The target was an anti-sigma regulatory factor, a Ser/Thr protein kinase from Succinivibrio.

Its sequence, possibly one domain of the protein: MITVKLPAKIEQLENINEKLRAYMTGELEPLLMKTQLVVEELLANICNYAYDGKSGNAEFSVGVVTFDGEPYIRISFVDGGKPFNPFKEERDPHVKDSVESRPVGGLGIHFVKNMSNHYIYSRLKECNVVDIFIEAKGYSGNK

The site consisted mostly of beta strands, offering backbone hydrogen bonds alongside hydrophobic and charged side chains.

The starting design, a 66-residue minibinder: QRNTEVEGYGSKANFRIPASIVRDIIGDSPIVDKLLEKYANPKGTVSFEEFKKIVEEYEEELERLQ

Here is the predicted structure of the unmutated complex.
Amino acid sequence: MITVKLPAKIEQLENINEKLRAYMTGELEPLLMKTQLVVEELLANICNYAYDGKSGNAEFSVGVVTFDGEPYIRISFVDGGKPFNPFKEERDPHVKDSVESRPVGGLGIHFVKNMSNHYIYSRLKECNVVDIFIEAKGYSGNK
Amino acid sequence: QRNTEVEGYGSKANFRIPASIVRDIIGDSPIVDKLLEKYANPKGTVSFEEFKKIVEEYEEELERLQ
């Protein structure tokens, strides 16, 4: 697992993407772009909703974990902001607009749900914790 | 006070969470050790409902120790 704590600012996405490119080589490389898109959506949610425009931090983690002998990419974000479960959020009910009003860079939480095999939201100790698991089919741990 | 919530989707009815992931989410402690001993099956996994109970009981125990 790689873990880094950074300001909850969207410009940190480039820092995270650099770490993802360094980590996701070899057998993981085919999953890199999907992982980057999931990370972008999760980070954007924290930046937009966790701190109401105030300063705050996000802790990002990525690695490979095993469920019942199957390998998964695990993506984790922790923030200290207000309670916000991104998996329950559809679009703002007051802004059910056409596709032209979509946020820049966002693919929507439905993309995250469709790309993941499992996801968990937890609210603990004044923190939001989001975990995403994407199956890494064929990953053997070899180069 | 009421800062505890767990919501999530196991994508399948038989989704079970490994104890290692529970420890990563909640944090390592003797409290979590006891809760995992109480709820985990012999393979070291918990259901999502058991995970919710672990979170609730963990927060209650922390509050009691205040």

The binder's first strand paired with target Tyr119, Tyr121 and Arg123. A loop and its first helix covered target Phe67, while its third helix met target Leu124 and Lys125. Every verdict on binding came from scoring a predicted interface, so neither structures nor outcomes were measured.

## Design 1: position 21

The first design changed binder isoleucine 21 to glutamine. This first-helix residue had rested against target Phe67, Arg74 and Phe133. Computed binding went down, and the change was dropped. No reliable pose emerged, but a polar amide probably suited this aromatic patch poorly.

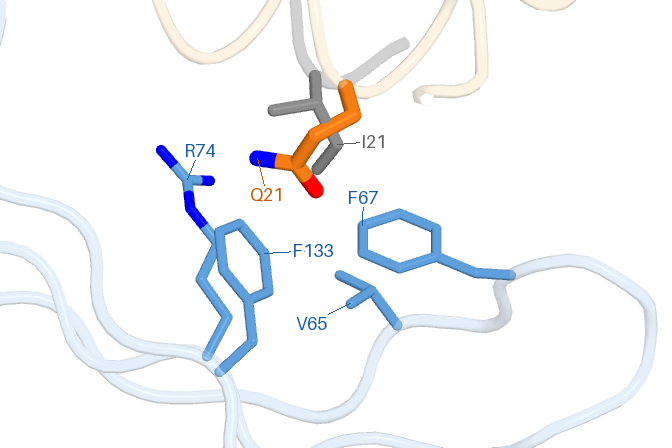
Isoleucine 21 (gray) to glutamine (orange), with target Val65, Phe67, Arg74 and Phe133 (blue). In every panel, a dashed line is a polar contact in that particular model; the text goes by what most predictions agree on, which may be fewer bonds.

## Design 2: positions 21 and 55

Two binder changes came together: isoleucine 21 to valine, on that same patch, and valine 55 to tyrosine, where the third helix touched target Leu124. The pair ranked worse and was discarded. The model could not place this binder with confidence, and neither change could be blamed alone.

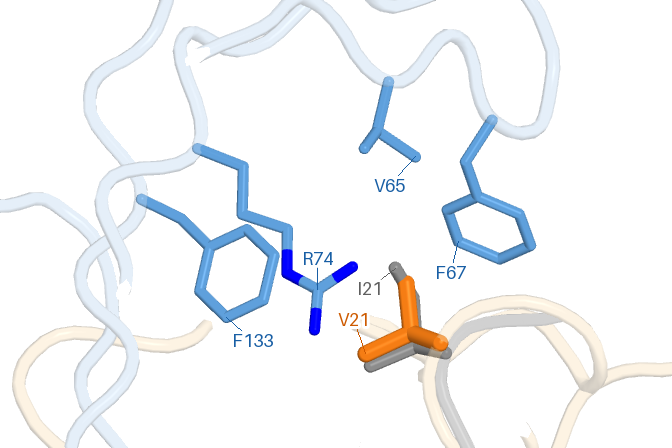
Isoleucine 21 to valine, with target Val65, Phe67, Arg74 and Phe133.

## Design 3: position 7

Next came binder glutamate 7 to aspartate. The glutamate had formed a salt bridge with target Lys88, a hydrogen bond with Asn85 and a backbone pairing with Tyr121. The change was predicted to be beneficial and was kept. Aspartate lost the salt bridge but still touched Lys88 and held both hydrogen bonds, so the contacts did not explain the gain.

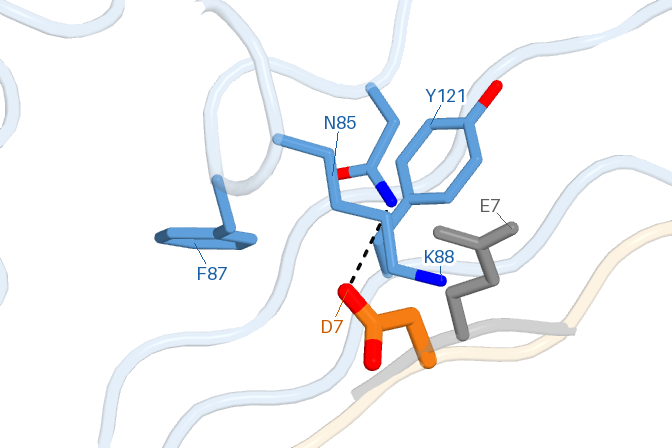
Glutamate 7 to aspartate, with target Asn85, Phe87, Lys88 and Tyr121.

## Design 4: positions 11 and 17

In the binder's loop, serine 11 to lysine accompanied isoleucine 17 to leucine. The serine had hydrogen-bonded to target Asn117, and the isoleucine had leaned on target Ile120. Computed binding went up, and both changes were carried forward.

Lys11 kept the backbone pairing without serine's additional hydrogen bond, and Leu17 still met Ile120. Elsewhere, binder Val55 settled against target Leu124, while binder Ile21 left target Arg74. The credit could not be divided between the changes.

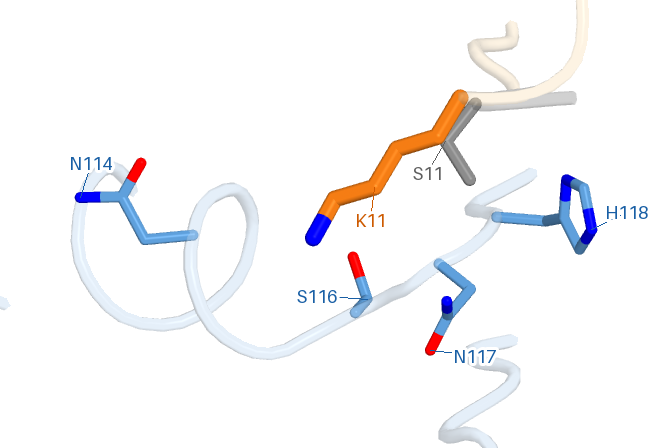
Serine 11 to lysine, with target Asn114, Ser116, Asn117 and His118.

## Design 5: position 8

This design changed binder glycine 8 to asparagine, at a strand position that had grazed target Tyr119 and Ile120. It was inferior by the score, so glycine stayed. Asparagine only brushed Tyr119, and binder Ile21 traded target Phe133 for Arg74. The larger residue may have shifted the binder without adding a useful contact.

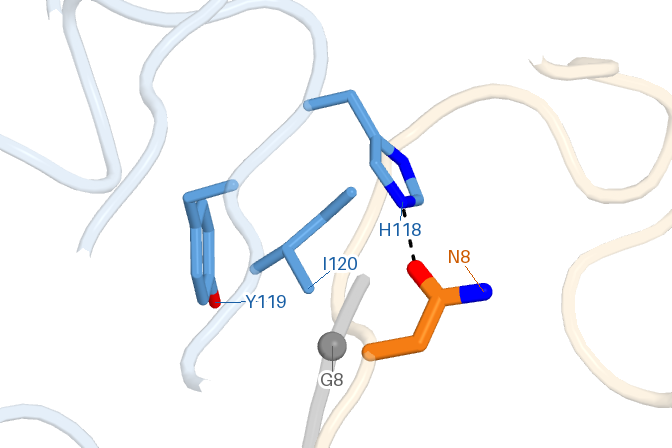
Glycine 8 to asparagine, with target His118, Tyr119 and Ile120.

## Design 6: position 18

Changing binder proline 18 to phenylalanine replaced a loop residue lying against target Phe67. The result ranked far worse than the best design so far and was set aside. Its pose was uncertain. Proline's rigidity may have shaped the loop, or the phenyl ring may have been too bulky.

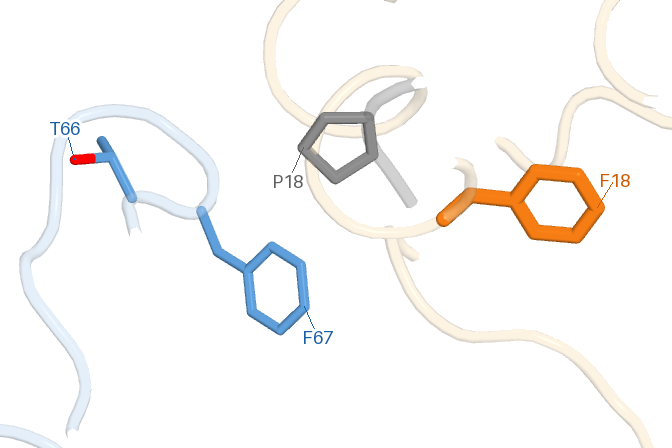
Proline 18 to phenylalanine, overlaid on the earlier design's pose, with target Thr66 and Phe67.

## Design 7: position 12

Binder lysine 12 to methionine altered a loop residue at the fringe of target Asp68, Glu70, Tyr72 and His118. This design was expected to be a weaker binder, and lysine remained. Methionine did sit against His118, but losing a positive charge near two acidic residues perhaps cost more.

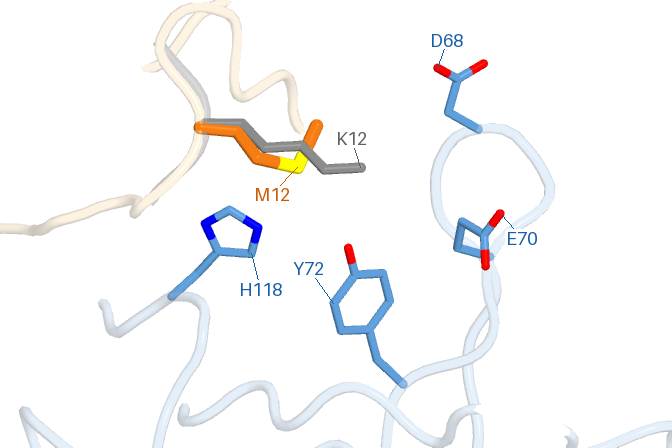
Lysine 12 to methionine, with target Asp68, Glu70, Tyr72 and His118.

## Design 8: position 58

In the binder's third helix, tyrosine 58 to isoleucine replaced a ring that lay against target Lys125. Computed binding went down sharply, and the change was rejected. Isoleucine found no consistent contact, suggesting that a short, branched side chain lacked the ring's reach.

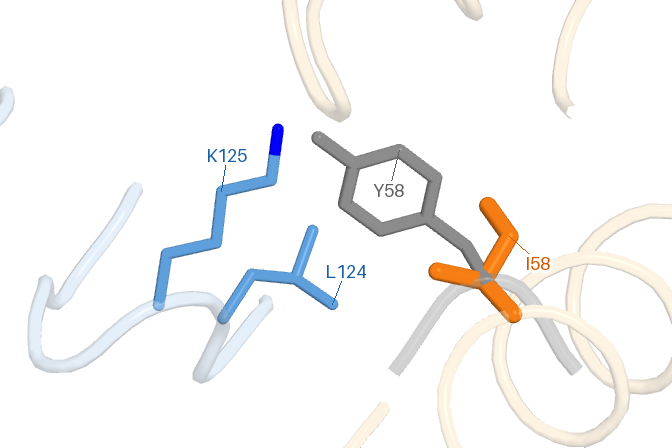
Tyrosine 58 to isoleucine, with target Leu124 and Lys125.

## Design 9: position 51

Binder phenylalanine 51 to tyrosine added a hydroxyl to a third-helix ring that had only skimmed target Ile120 and Ser122. Superior by the score, this became the best design so far. Tyrosine pressed against Ile120 and hydrogen-bonded to Ser122, so the hydroxyl probably helped by reaching a polar partner.

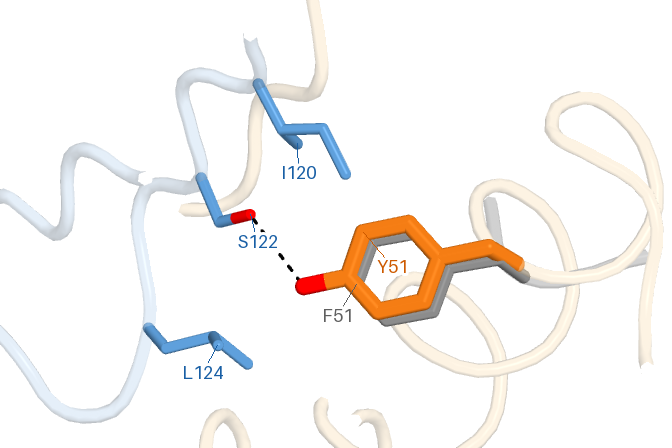
Phenylalanine 51 to tyrosine, with target Ile120, Ser122 and Leu124.

## Design 10: position 8

Here the change was binder glycine 8 to serine, where glycine had made glancing contact with target Tyr119. It was predicted to be neutral and was not adopted. Serine touched target Ile120, and the position seemed to accommodate this small side chain more readily than asparagine.

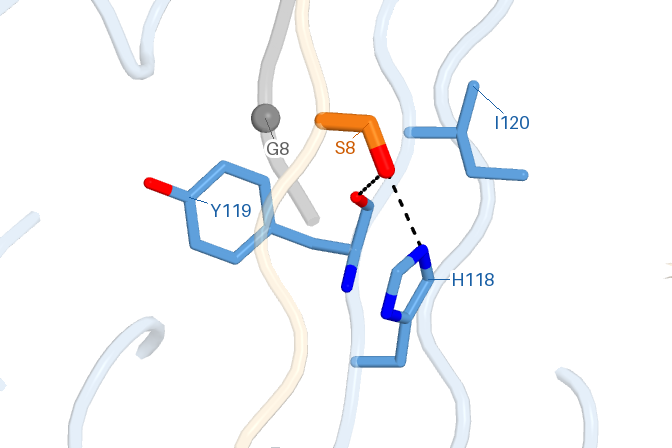
Glycine 8 to serine, with target His118, Tyr119 and Ile120.

## Design 11: position 55

Binder valine 55 to lysine put a charge where valine had contacted target Leu124. The design ranked worse, so valine stayed. Lysine preserved that contact and hydrogen-bonded to the backbone of target Arg123. However, binder Tyr51, Tyr58 and Glu59 lost their packing against target Ile120, Lys125 and Leu124, respectively, which likely outweighed the new bond.

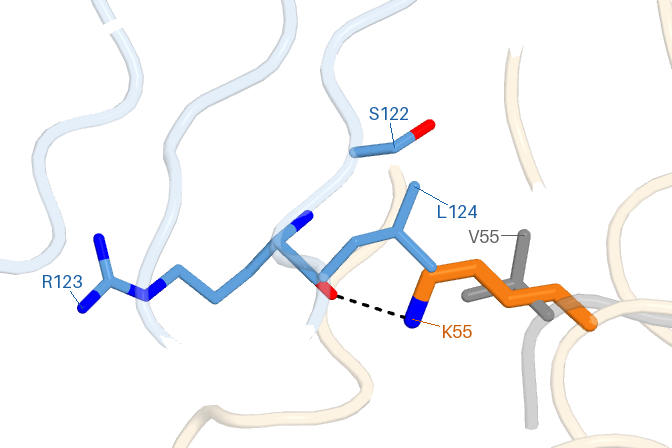
Valine 55 to lysine, with target Ser122, Arg123 and Leu124.

## Design 12: position 59

Then came binder glutamate 59 to proline. The glutamate had touched target Leu124 and hydrogen-bonded to the backbone of Lys125. Predicted to be deleterious, the change was dropped.

Proline hardly reached Lys125. Binder Ile25 gained contact with target Val129, but binder Ile26 lost its hydrogen bond to Lys125, and binder Tyr51 and Tyr58 lost packing. Lacking a backbone amide hydrogen, proline may have distorted the helix.

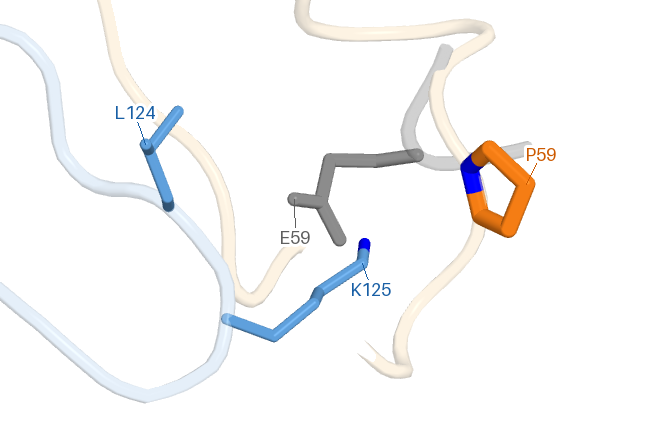
Glutamate 59 to proline, with target Leu124 and Lys125.

## Design 13: position 5

Binder glutamate 5 to valine replaced a strand residue that had hydrogen-bonded to target Asn85, formed a salt bridge with Lys88, touched Tyr121 and paired with Arg123. Computed binding was about level, and glutamate was retained. Valine preserved only the backbone pairing with Arg123, suggesting that the side-chain contacts added little.

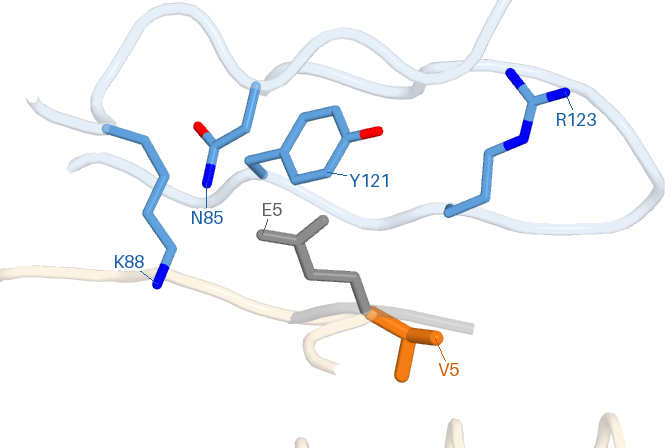
Glutamate 5 to valine, with target Asn85, Lys88, Tyr121 and Arg123.

## Design 14: position 10

Further along the binder strand came glycine 10 to serine. The glycine had scarcely met target Asn117 and His118. This design ranked far better and was carried forward. Serine nestled against His118 and hydrogen-bonded to it, plausibly anchoring the strand's end, although binder Tyr51 lost its packing against target Ile120.

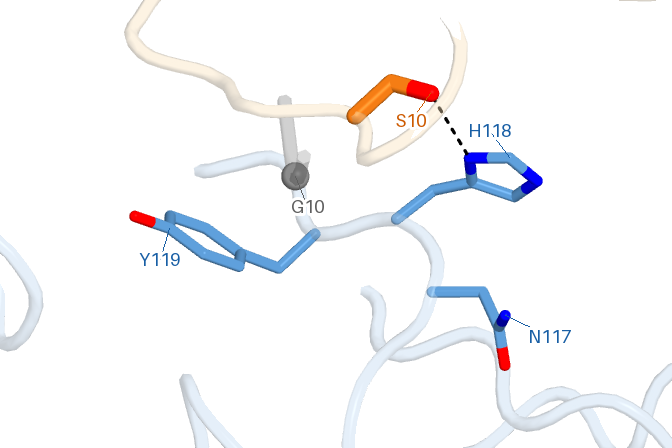
Glycine 10 to serine, with target Asn117, His118 and Tyr119.

## Design 15: positions 26 and 59

This design combined binder isoleucine 26 to tyrosine with glutamate 59 to asparagine. Both original residues had touched target Leu124 and hydrogen-bonded to Lys125. It was expected to be a much weaker binder, and neither change was kept.

Tyr26 still touched Leu124 but lost its hydrogen bond, while Asn59 left Leu124 and bonded to the backbones of target Arg123 and Lys125. Among wider shifts, binder Leu62 gained target Lys125, binder Ile21 exchanged target Phe67 for Arg74, and binder Glu5 lost target Asn85 and Tyr121. The pair may have reseated the binder, though neither change was tested alone.

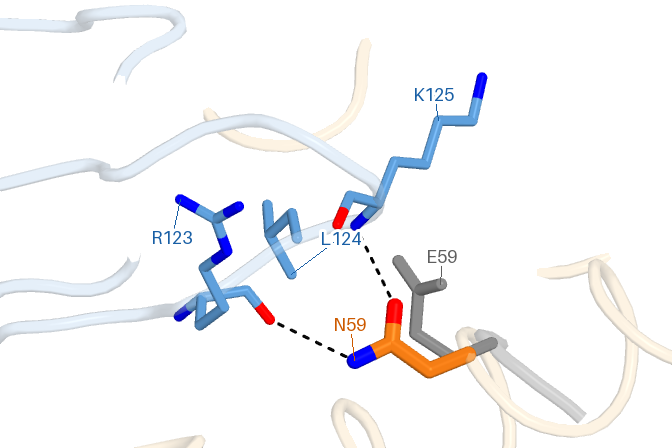
Glutamate 59 to asparagine, with target Arg123, Leu124 and Lys125.

## Design 16: position 15

Binder phenylalanine 15 to histidine swapped a loop ring that rested on target Phe67 and His118. The change was predicted to be strongly deleterious and was discarded. Histidine kept both contacts, but binder Lys12 lost its contact with His118. A smaller, more polar ring probably covered this aromatic surface less well.

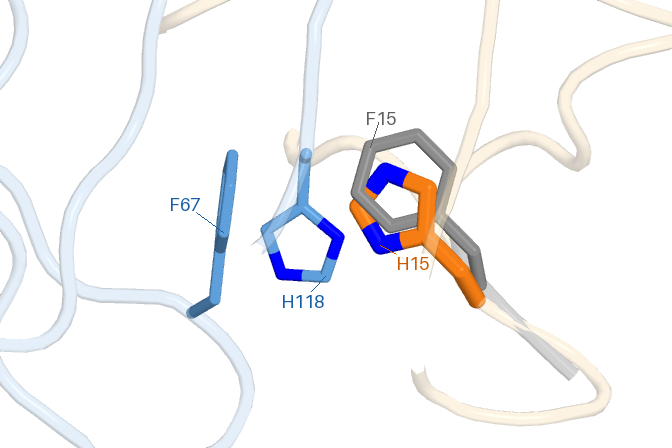
Phenylalanine 15 to histidine, with target Phe67 and His118.

## The final design and its lessons

Design 14 was the best overall and ranked far better than the start. It carried glutamate 7 to aspartate, glycine 10 to serine, serine 11 to lysine, isoleucine 17 to leucine and phenylalanine 51 to tyrosine.

Its sequence: QRNTEVDGYSKKANFRLPASIVRDIIGDSPIVDKLLEKYANPKGTVSFEEYKKIVEEYEEELERLQ

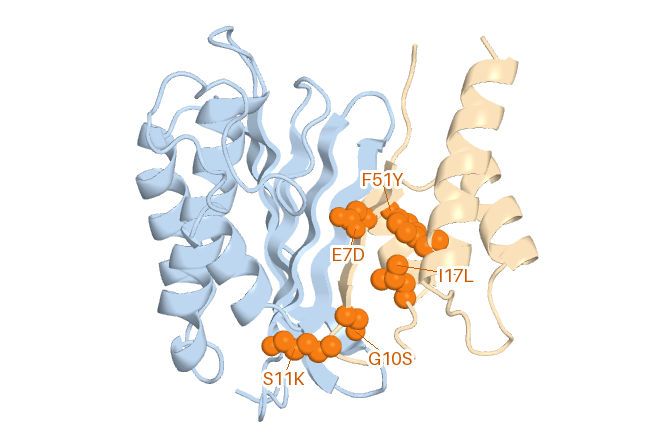
The final complex, with the target pale blue, the binder pale orange and the changed side chains as orange spheres.

The predictions favored a binder strand paired with the target's backbone through positions 5, 7 and 9, continuing into the loop at 11. Along it they preferred aspartate at 7, glycine or serine at 8, and especially serine at 10, facing target His118. Binder Lys11 and Leu17 were supported only as a pair.

Around target Phe67, they favored nonpolar binder residues, namely Phe15, Pro18 and Ile21, with Lys12 near the target's acidic side chains. On the binder's third helix, they preferred Tyr51 bonding to target Ser122, with Val55, Tyr58 and Glu59 against target Leu124 and Lys125. They argued against more polar residues at binder positions 15 and 21, a bulky ring at 18, lysine at 55, loss of the ring at 58 and proline at 59.